The target was an SMI1/KNR4 family protein from Weeksellaceae.

Target sequence: MKTIEIPIQVPNGFKIDSLDKKNSLITCSEIPKDIKEQIKSFQDAISKLGEDDEDVKAFRSIENLEIPKHIIAHLQLIIIAKALNEDWIPDWSDSSQYKYYPWFNMESSSAGGFVYDDFAYCYASTNVGSRLCFKSIELAEYAGKQFKDIYEEYFLIK

Starting binder sequence: QLTFREKQRLHLKHMDEFFEKLKKEGIDFDEKKVRKLFQEAEKSGEFEFLLNNPEEQFKIIRSKLQ

The predicted pose of the binder on its target:
């Protein structure tokens, strides 16, 4: 069997997408910036979605009202999850698509207190639902760690 | 005894291990079909037994891929 290797140079920040044998072309595109690098605060999530997003508009309409903090936190988490998931939406008719969500230590007297305590998944049955699940383990872990205080406001009665 | 999260970790780990074994052996497979076969065990009364005996689970799943 005869083989050869043809070296190519891919510009920094680009990845190879396809090979067009007819035209002897390799198509490259920019590597997308990691969403976790874009969203580090709640305001970053709003900026990613834009002010025209329906959940952002809902938040704006109630943010200055005397609304219980856990209800505000729930809407904040919905906005954060939507932004981190980008174009991904859970498909409950596809059990092969796993959906992930963070789990938290609820024991207030333990070392560290309320804190991210690993992830869980679902694919068909859930007690979490569409708006608070994530497309990947990495995003569920990131959300649970980065937005711990908002999850705490949502989960604990103070 | 395995906790809820330990079971989920093993489920994901064993699926990944099975995919890698099939790839190393050059076996064509439908990823969705394989995932559903693993999910049958998760829905069964033998889930914890199969998680503790992954080679037995792998044999069962291989037989269903033929």

All structures and outcomes described here were computed predictions, and no affinity was measured.

The first design combined the binder substitutions L12V, R35T and E42D, and was a poorer predicted binder than the starting sequence. In helix 1, the smaller V12 still lay against target F119 and Y121 but no longer reached Y98. In helix 2, T35 added target Y98 to the S96 contact made by arginine, while D42 lost the glutamate's hydrogen bonds to target Y121 and Y123. Shortening the side chain at 12 or 42 may have caused the decline.

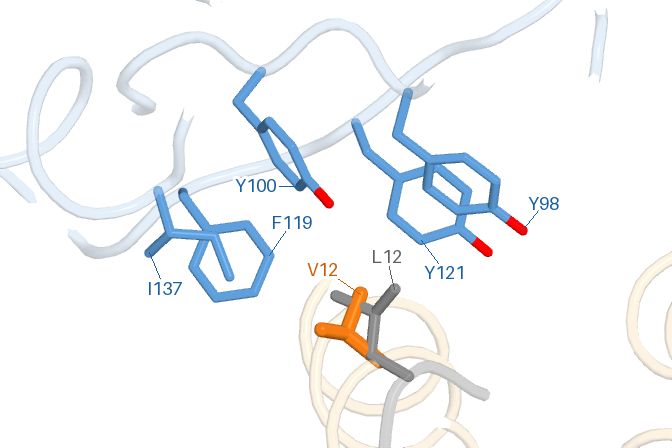
L12V, with the old side chain in gray, the new one in orange, and target residues including Y98, F119 and Y121 in blue. Only one of the repeated predictions is pictured each time, with dashes for its possible hydrogen bonds; the description keeps to bonds found in a majority of the models.

Q8I and Q39F together were predicted to destabilize the complex severely, and no reliable binding mode emerged. Binder Q8 had hydrogen-bonded to the backbone of target Y121, and binder Q39 to target S95 and Y98. Neither hydrophobic side chain could replace those bonds, a plausible cause of the loss.

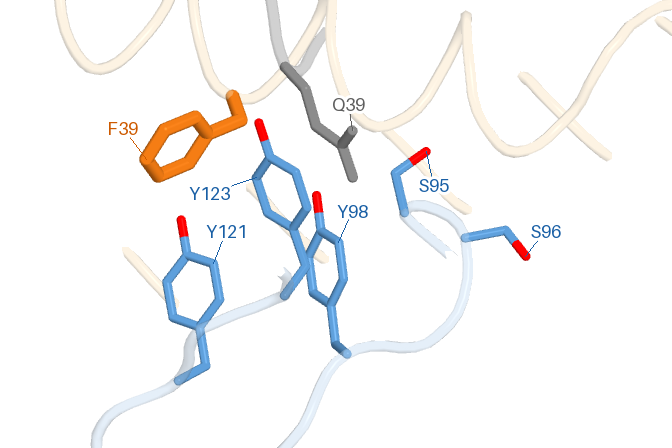
Q39F near target S95, Y98 and Y123.

With R9K, L12Q and M15W, all in helix 1, the design was expected to be a much weaker binder. Its placement on the target was uncertain. Originally, binder R9 formed a salt bridge with target D118, while binder L12 and M15 rested on target Y98. Putting a polar glutamine among aromatic rings may have been costly, as may the bulk of tryptophan.

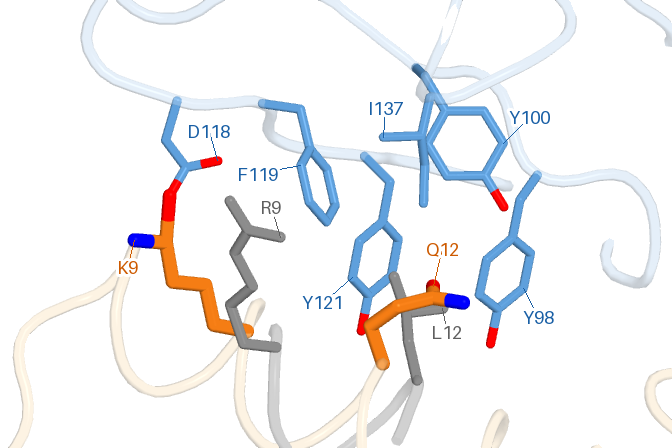
L12Q and R9K with target Y98, D118, F119 and Y121.

A design carrying R5Q, H11N and L12F was a far poorer predicted binder, with no dependable model of its interface. Neutral glutamine could not preserve the salt bridge from binder R5 to target D117. The other substitutions altered two residues that had fitted against target Y98 and Y121, so the effects could not be separated.

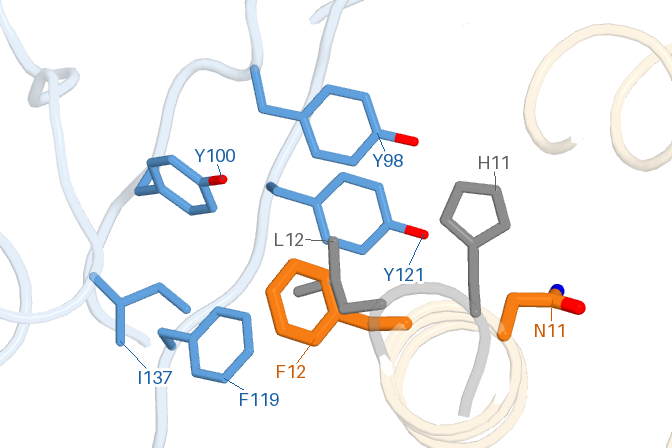
L12F and H11N beside target Y98, F119 and Y121.

The pair F4Y and E42H was predicted to destabilize the complex. In helix 1, Y4 lay against target W103 as phenylalanine had. H42, however, lost the hydrogen bonds to target Y121 and Y123, and neighbouring binder K43 no longer touched target Y123, making position 42 the likelier cause.

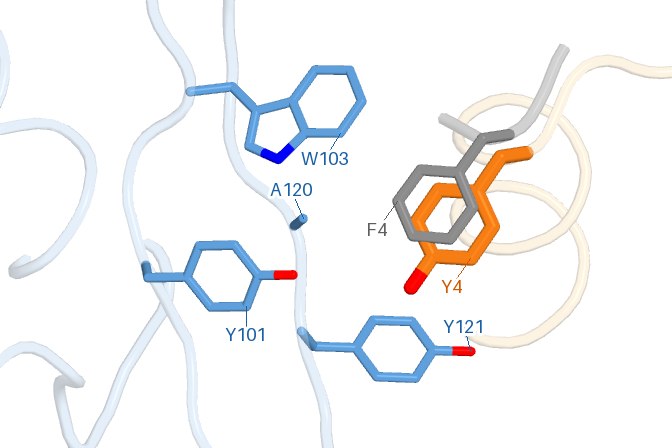
F4Y with target Y101, W103, A120 and Y121.

Introducing F4V and Q39F gave a much poorer predicted binder, which could not be positioned with confidence. Valine offered less surface for target W103, and phenylalanine removed the amide that had bonded to target S95 and Y98. Both designs containing Q39F had now fared badly, although neither isolated it.

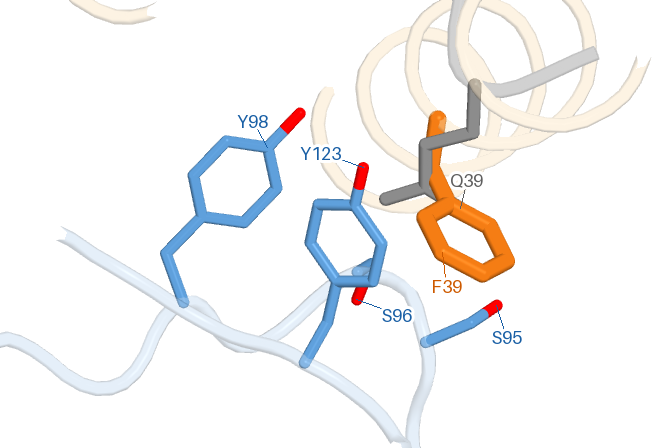
Q39F among target S95, S96, Y98 and Y123.

M15E, K33R and R35T left the predicted stability of the complex essentially unchanged, and the starting sequence remained the running best. E15 exchanged packing against target Y98 for a hydrogen bond, T35 also reached that tyrosine, and position 33 stayed out of the interface. These gains may have been offset as binder H11 lost its packing on target Y98 and binder Q39 lost part of its contact with target S95.

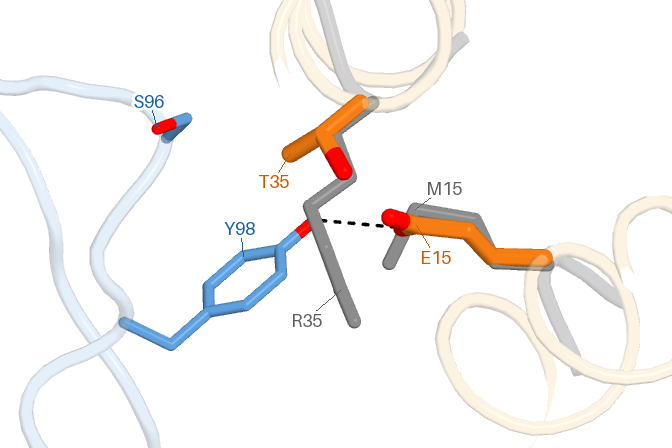
R35T and M15E next to target S96 and Y98.

The combination of R35T and Q39N was predicted to stabilize the complex. T35 touched target Y98 as well as S96. The shorter amide of N39 gave up some contact with target S95 but kept the hydrogen bonds to its backbone and to Y98, and the binder backbone at 39 gained one to target Y123. Binder H11 lost some packing. Since R35T had appeared earlier without a net benefit, asparagine may have made the difference, though it was not tested alone. Both substitutions were carried forward.

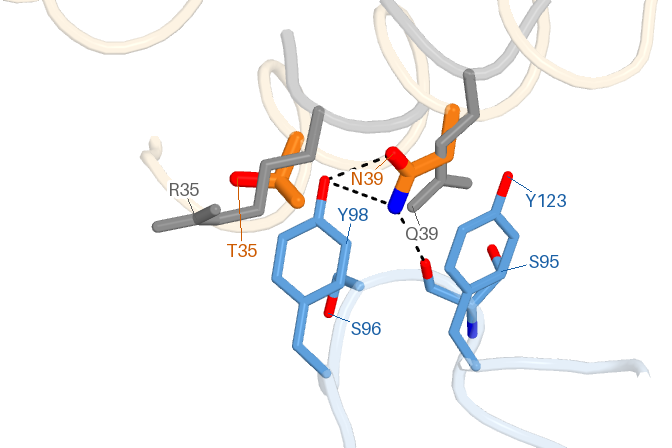
Q39N and R35T with target S95, S96, Y98 and Y123.

Adding R5W and E42Y to this running best was expected to yield a far weaker binder. No trustworthy arrangement of the two chains was found. Large aromatic groups had replaced both the arginine paired with target D117 and the glutamate bonded to target Y121 and Y123, suggesting that bulk could not stand in for these polar interactions.

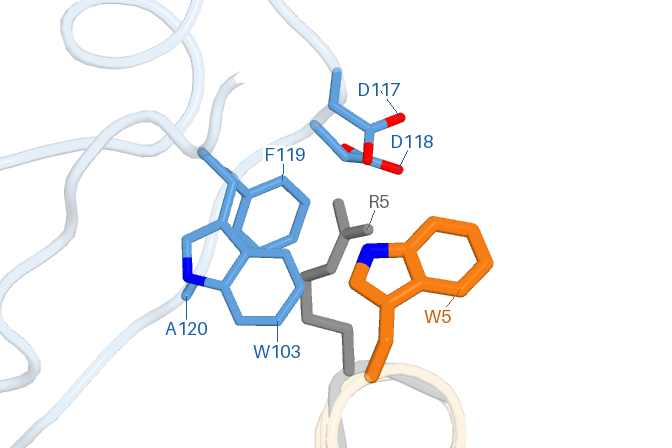
R5W near target W103, D117 and D118.

The design with K36L, A41V and K64M was a better predicted binder. In helix 2, L36 packed against target S95 and S96, where lysine had met only S96, and binder H11 regained its packing on target Y98 and Y121. Positions 41 and 64, in helices 2 and 4, made no lasting contact before or after. A closer fit of leucine to the target's serine loop was therefore the simplest inference, although indirect effects remained possible. All three substitutions entered the running best.

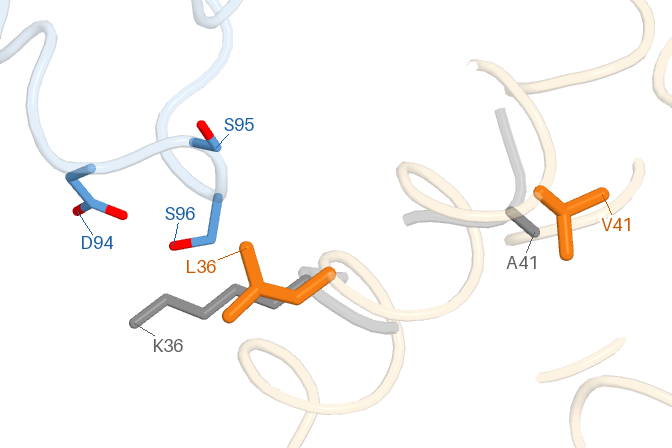
K36L and A41V with target D94, S95 and S96.

With M15L, G45P and F47Y, the binder was expected to be neither stronger nor weaker, and the substitutions were not kept. L15 only grazed target Y98, while P45 in a loop and Y47 in helix 3 stayed clear of the target. Binder E42 lost its contacts with target Y121 but retained its bond to Y123, hinting that the latter mattered more.

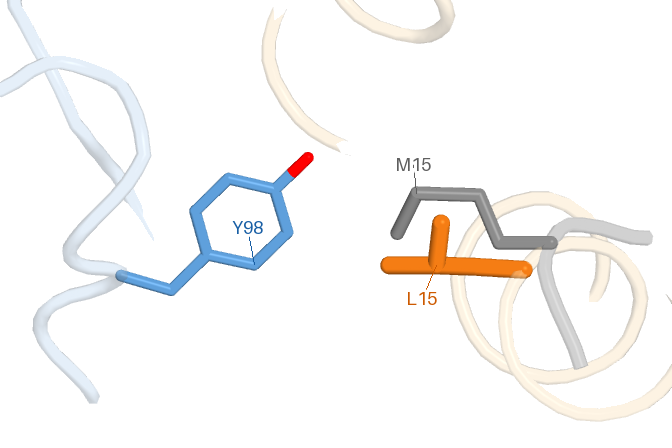
M15L beside target Y98.

F4V with E42S was predicted to destabilize the complex. V4 fell short of target W103, and S42 merely brushed target Y123, where glutamate had made a hydrogen bond. Binder R9 also lost a hydrogen bond to the backbone of target F119. Both new side chains appeared too short for their sites.

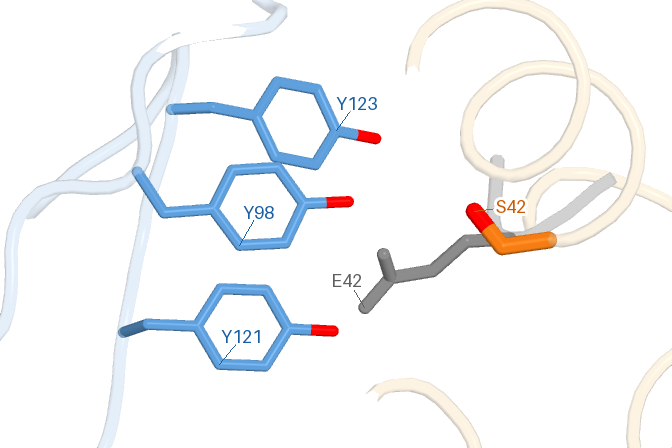
E42S with target Y98, Y121 and Y123.

The substitutions M15Q, L36K and N39Q produced a far poorer predicted binder. K36 kept only a marginal contact with target S95, and Q39 lacked the hydrogen bond that asparagine had made to target Y98. Although Q15 bonded to that tyrosine, binder H11 lost its hold on it, and binder R9 lost its bond to the backbone of target F119. Disruption around target Y98 probably compounded the loss of leucine packing.

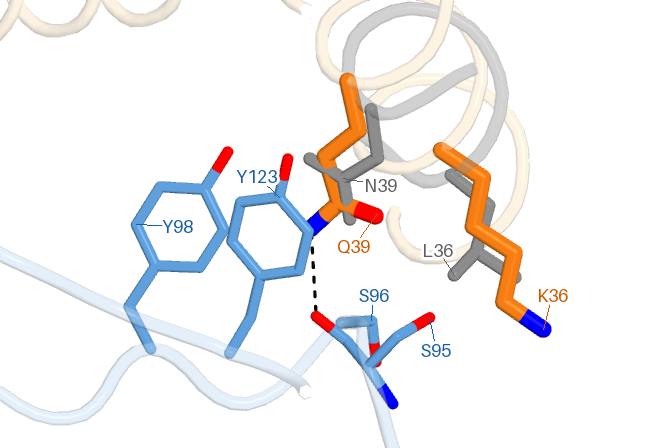
N39Q and L36K near target S95, S96, Y98 and Y123.

L2F, M15L and M64K made no appreciable difference to predicted binding, so the running best stood. Binder positions 2 and 64 lay outside the interface, L15 lost methionine's contact with target Y98, and binder K32 gained a salt bridge with target D94. Unless that bridge masked a loss, neither methionine appeared essential.

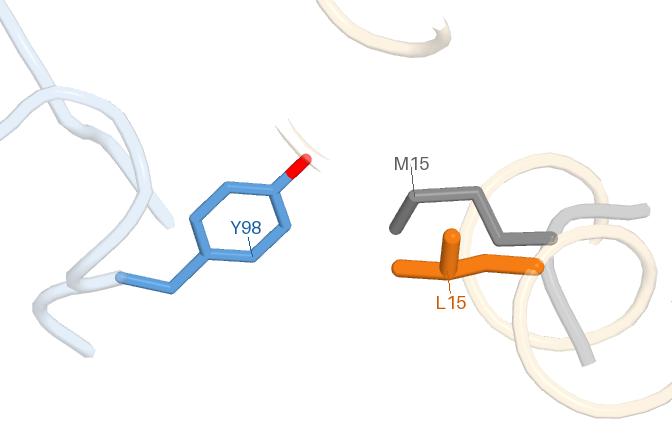
M15L shown with target Y98.

Together, F4Y, Q8N and N39R were predicted to destabilize the complex greatly, leaving the binding mode unresolved. Y4 had previously preserved the contact with target W103, which cast suspicion on the other two. N8 may have been too short to reach the backbone of target Y121, and R39 too large for the site between target S95, Y98 and Y123.

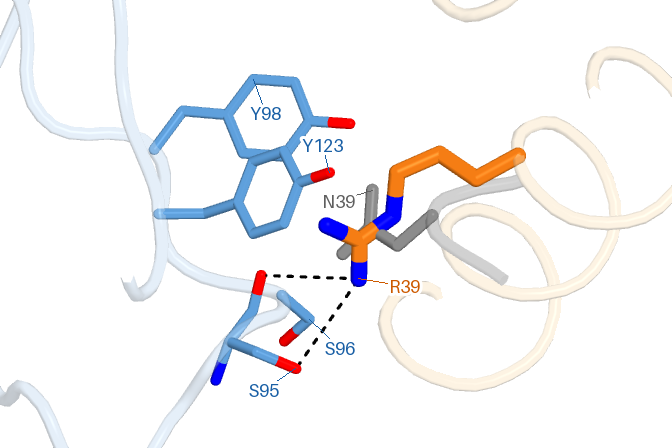
N39R among target S95, S96, Y98 and Y123.

A design bearing L36Y and E42L was expected to be a much weaker binder. Y36 touched target S95 but not S96, and the nonpolar L42 could not hydrogen-bond to target Y121 or Y123. Binder H11 again lost its bond and packing with target Y98. A new salt bridge between binder K32 and target D94 evidently did not compensate.

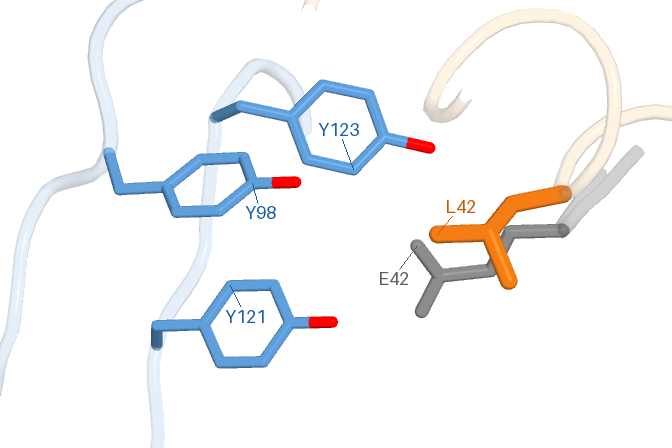
E42L next to target Y98, Y121 and Y123.

The best design overall carried R35T, K36L, Q39N, A41V and K64M. It was a far better predicted binder than the starting sequence, and its interface was modelled with confidence.

Final binder sequence: QLTFREKQRLHLKHMDEFFEKLKKEGIDFDEKKVTLLFNEVEKSGEFEFLLNNPEEQFKIIRSMLQ

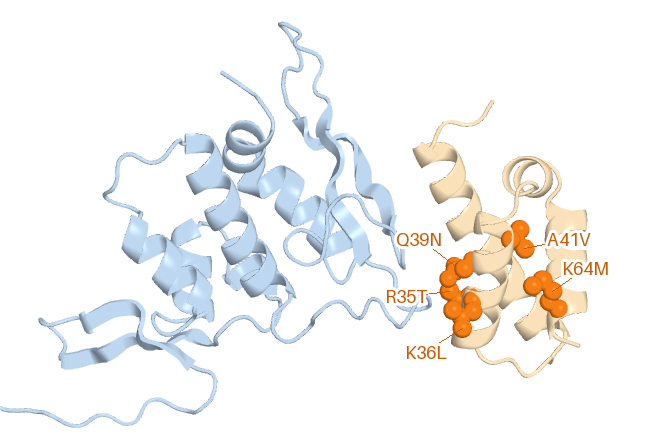
The whole final complex, with the target in pale blue, the binder in pale orange, and side chains that differ from the start as orange spheres.

The predictions favored a binder whose first helix met the target's strands with an aromatic residue at 4 for target W103, arginines at 5 and 9 for target D117 and D118, and glutamine at 8 for the backbone of target Y121. On the same helix, histidine at 11 hydrogen-bonded to target Y98, and leucine at 12 lay among target Y98, F119 and Y121. In the second helix, they favored threonine at 35 and leucine at 36 against the target's serine loop, a short amide at 39 bridging target S95 and Y98, and glutamate at 42 reaching target Y121 and Y123. Binder position 15 was more tolerant, accepting leucine or glutamate.

Because substitutions were always made in groups, these preferences remained inferences. On that basis, the changes to avoid were bulky residues at binder position 39, a small residue at 4, any of the tested replacements for glutamate at 42 or leucine at 12, and loss of the salt bridges and hydrogen bonds along the first helix.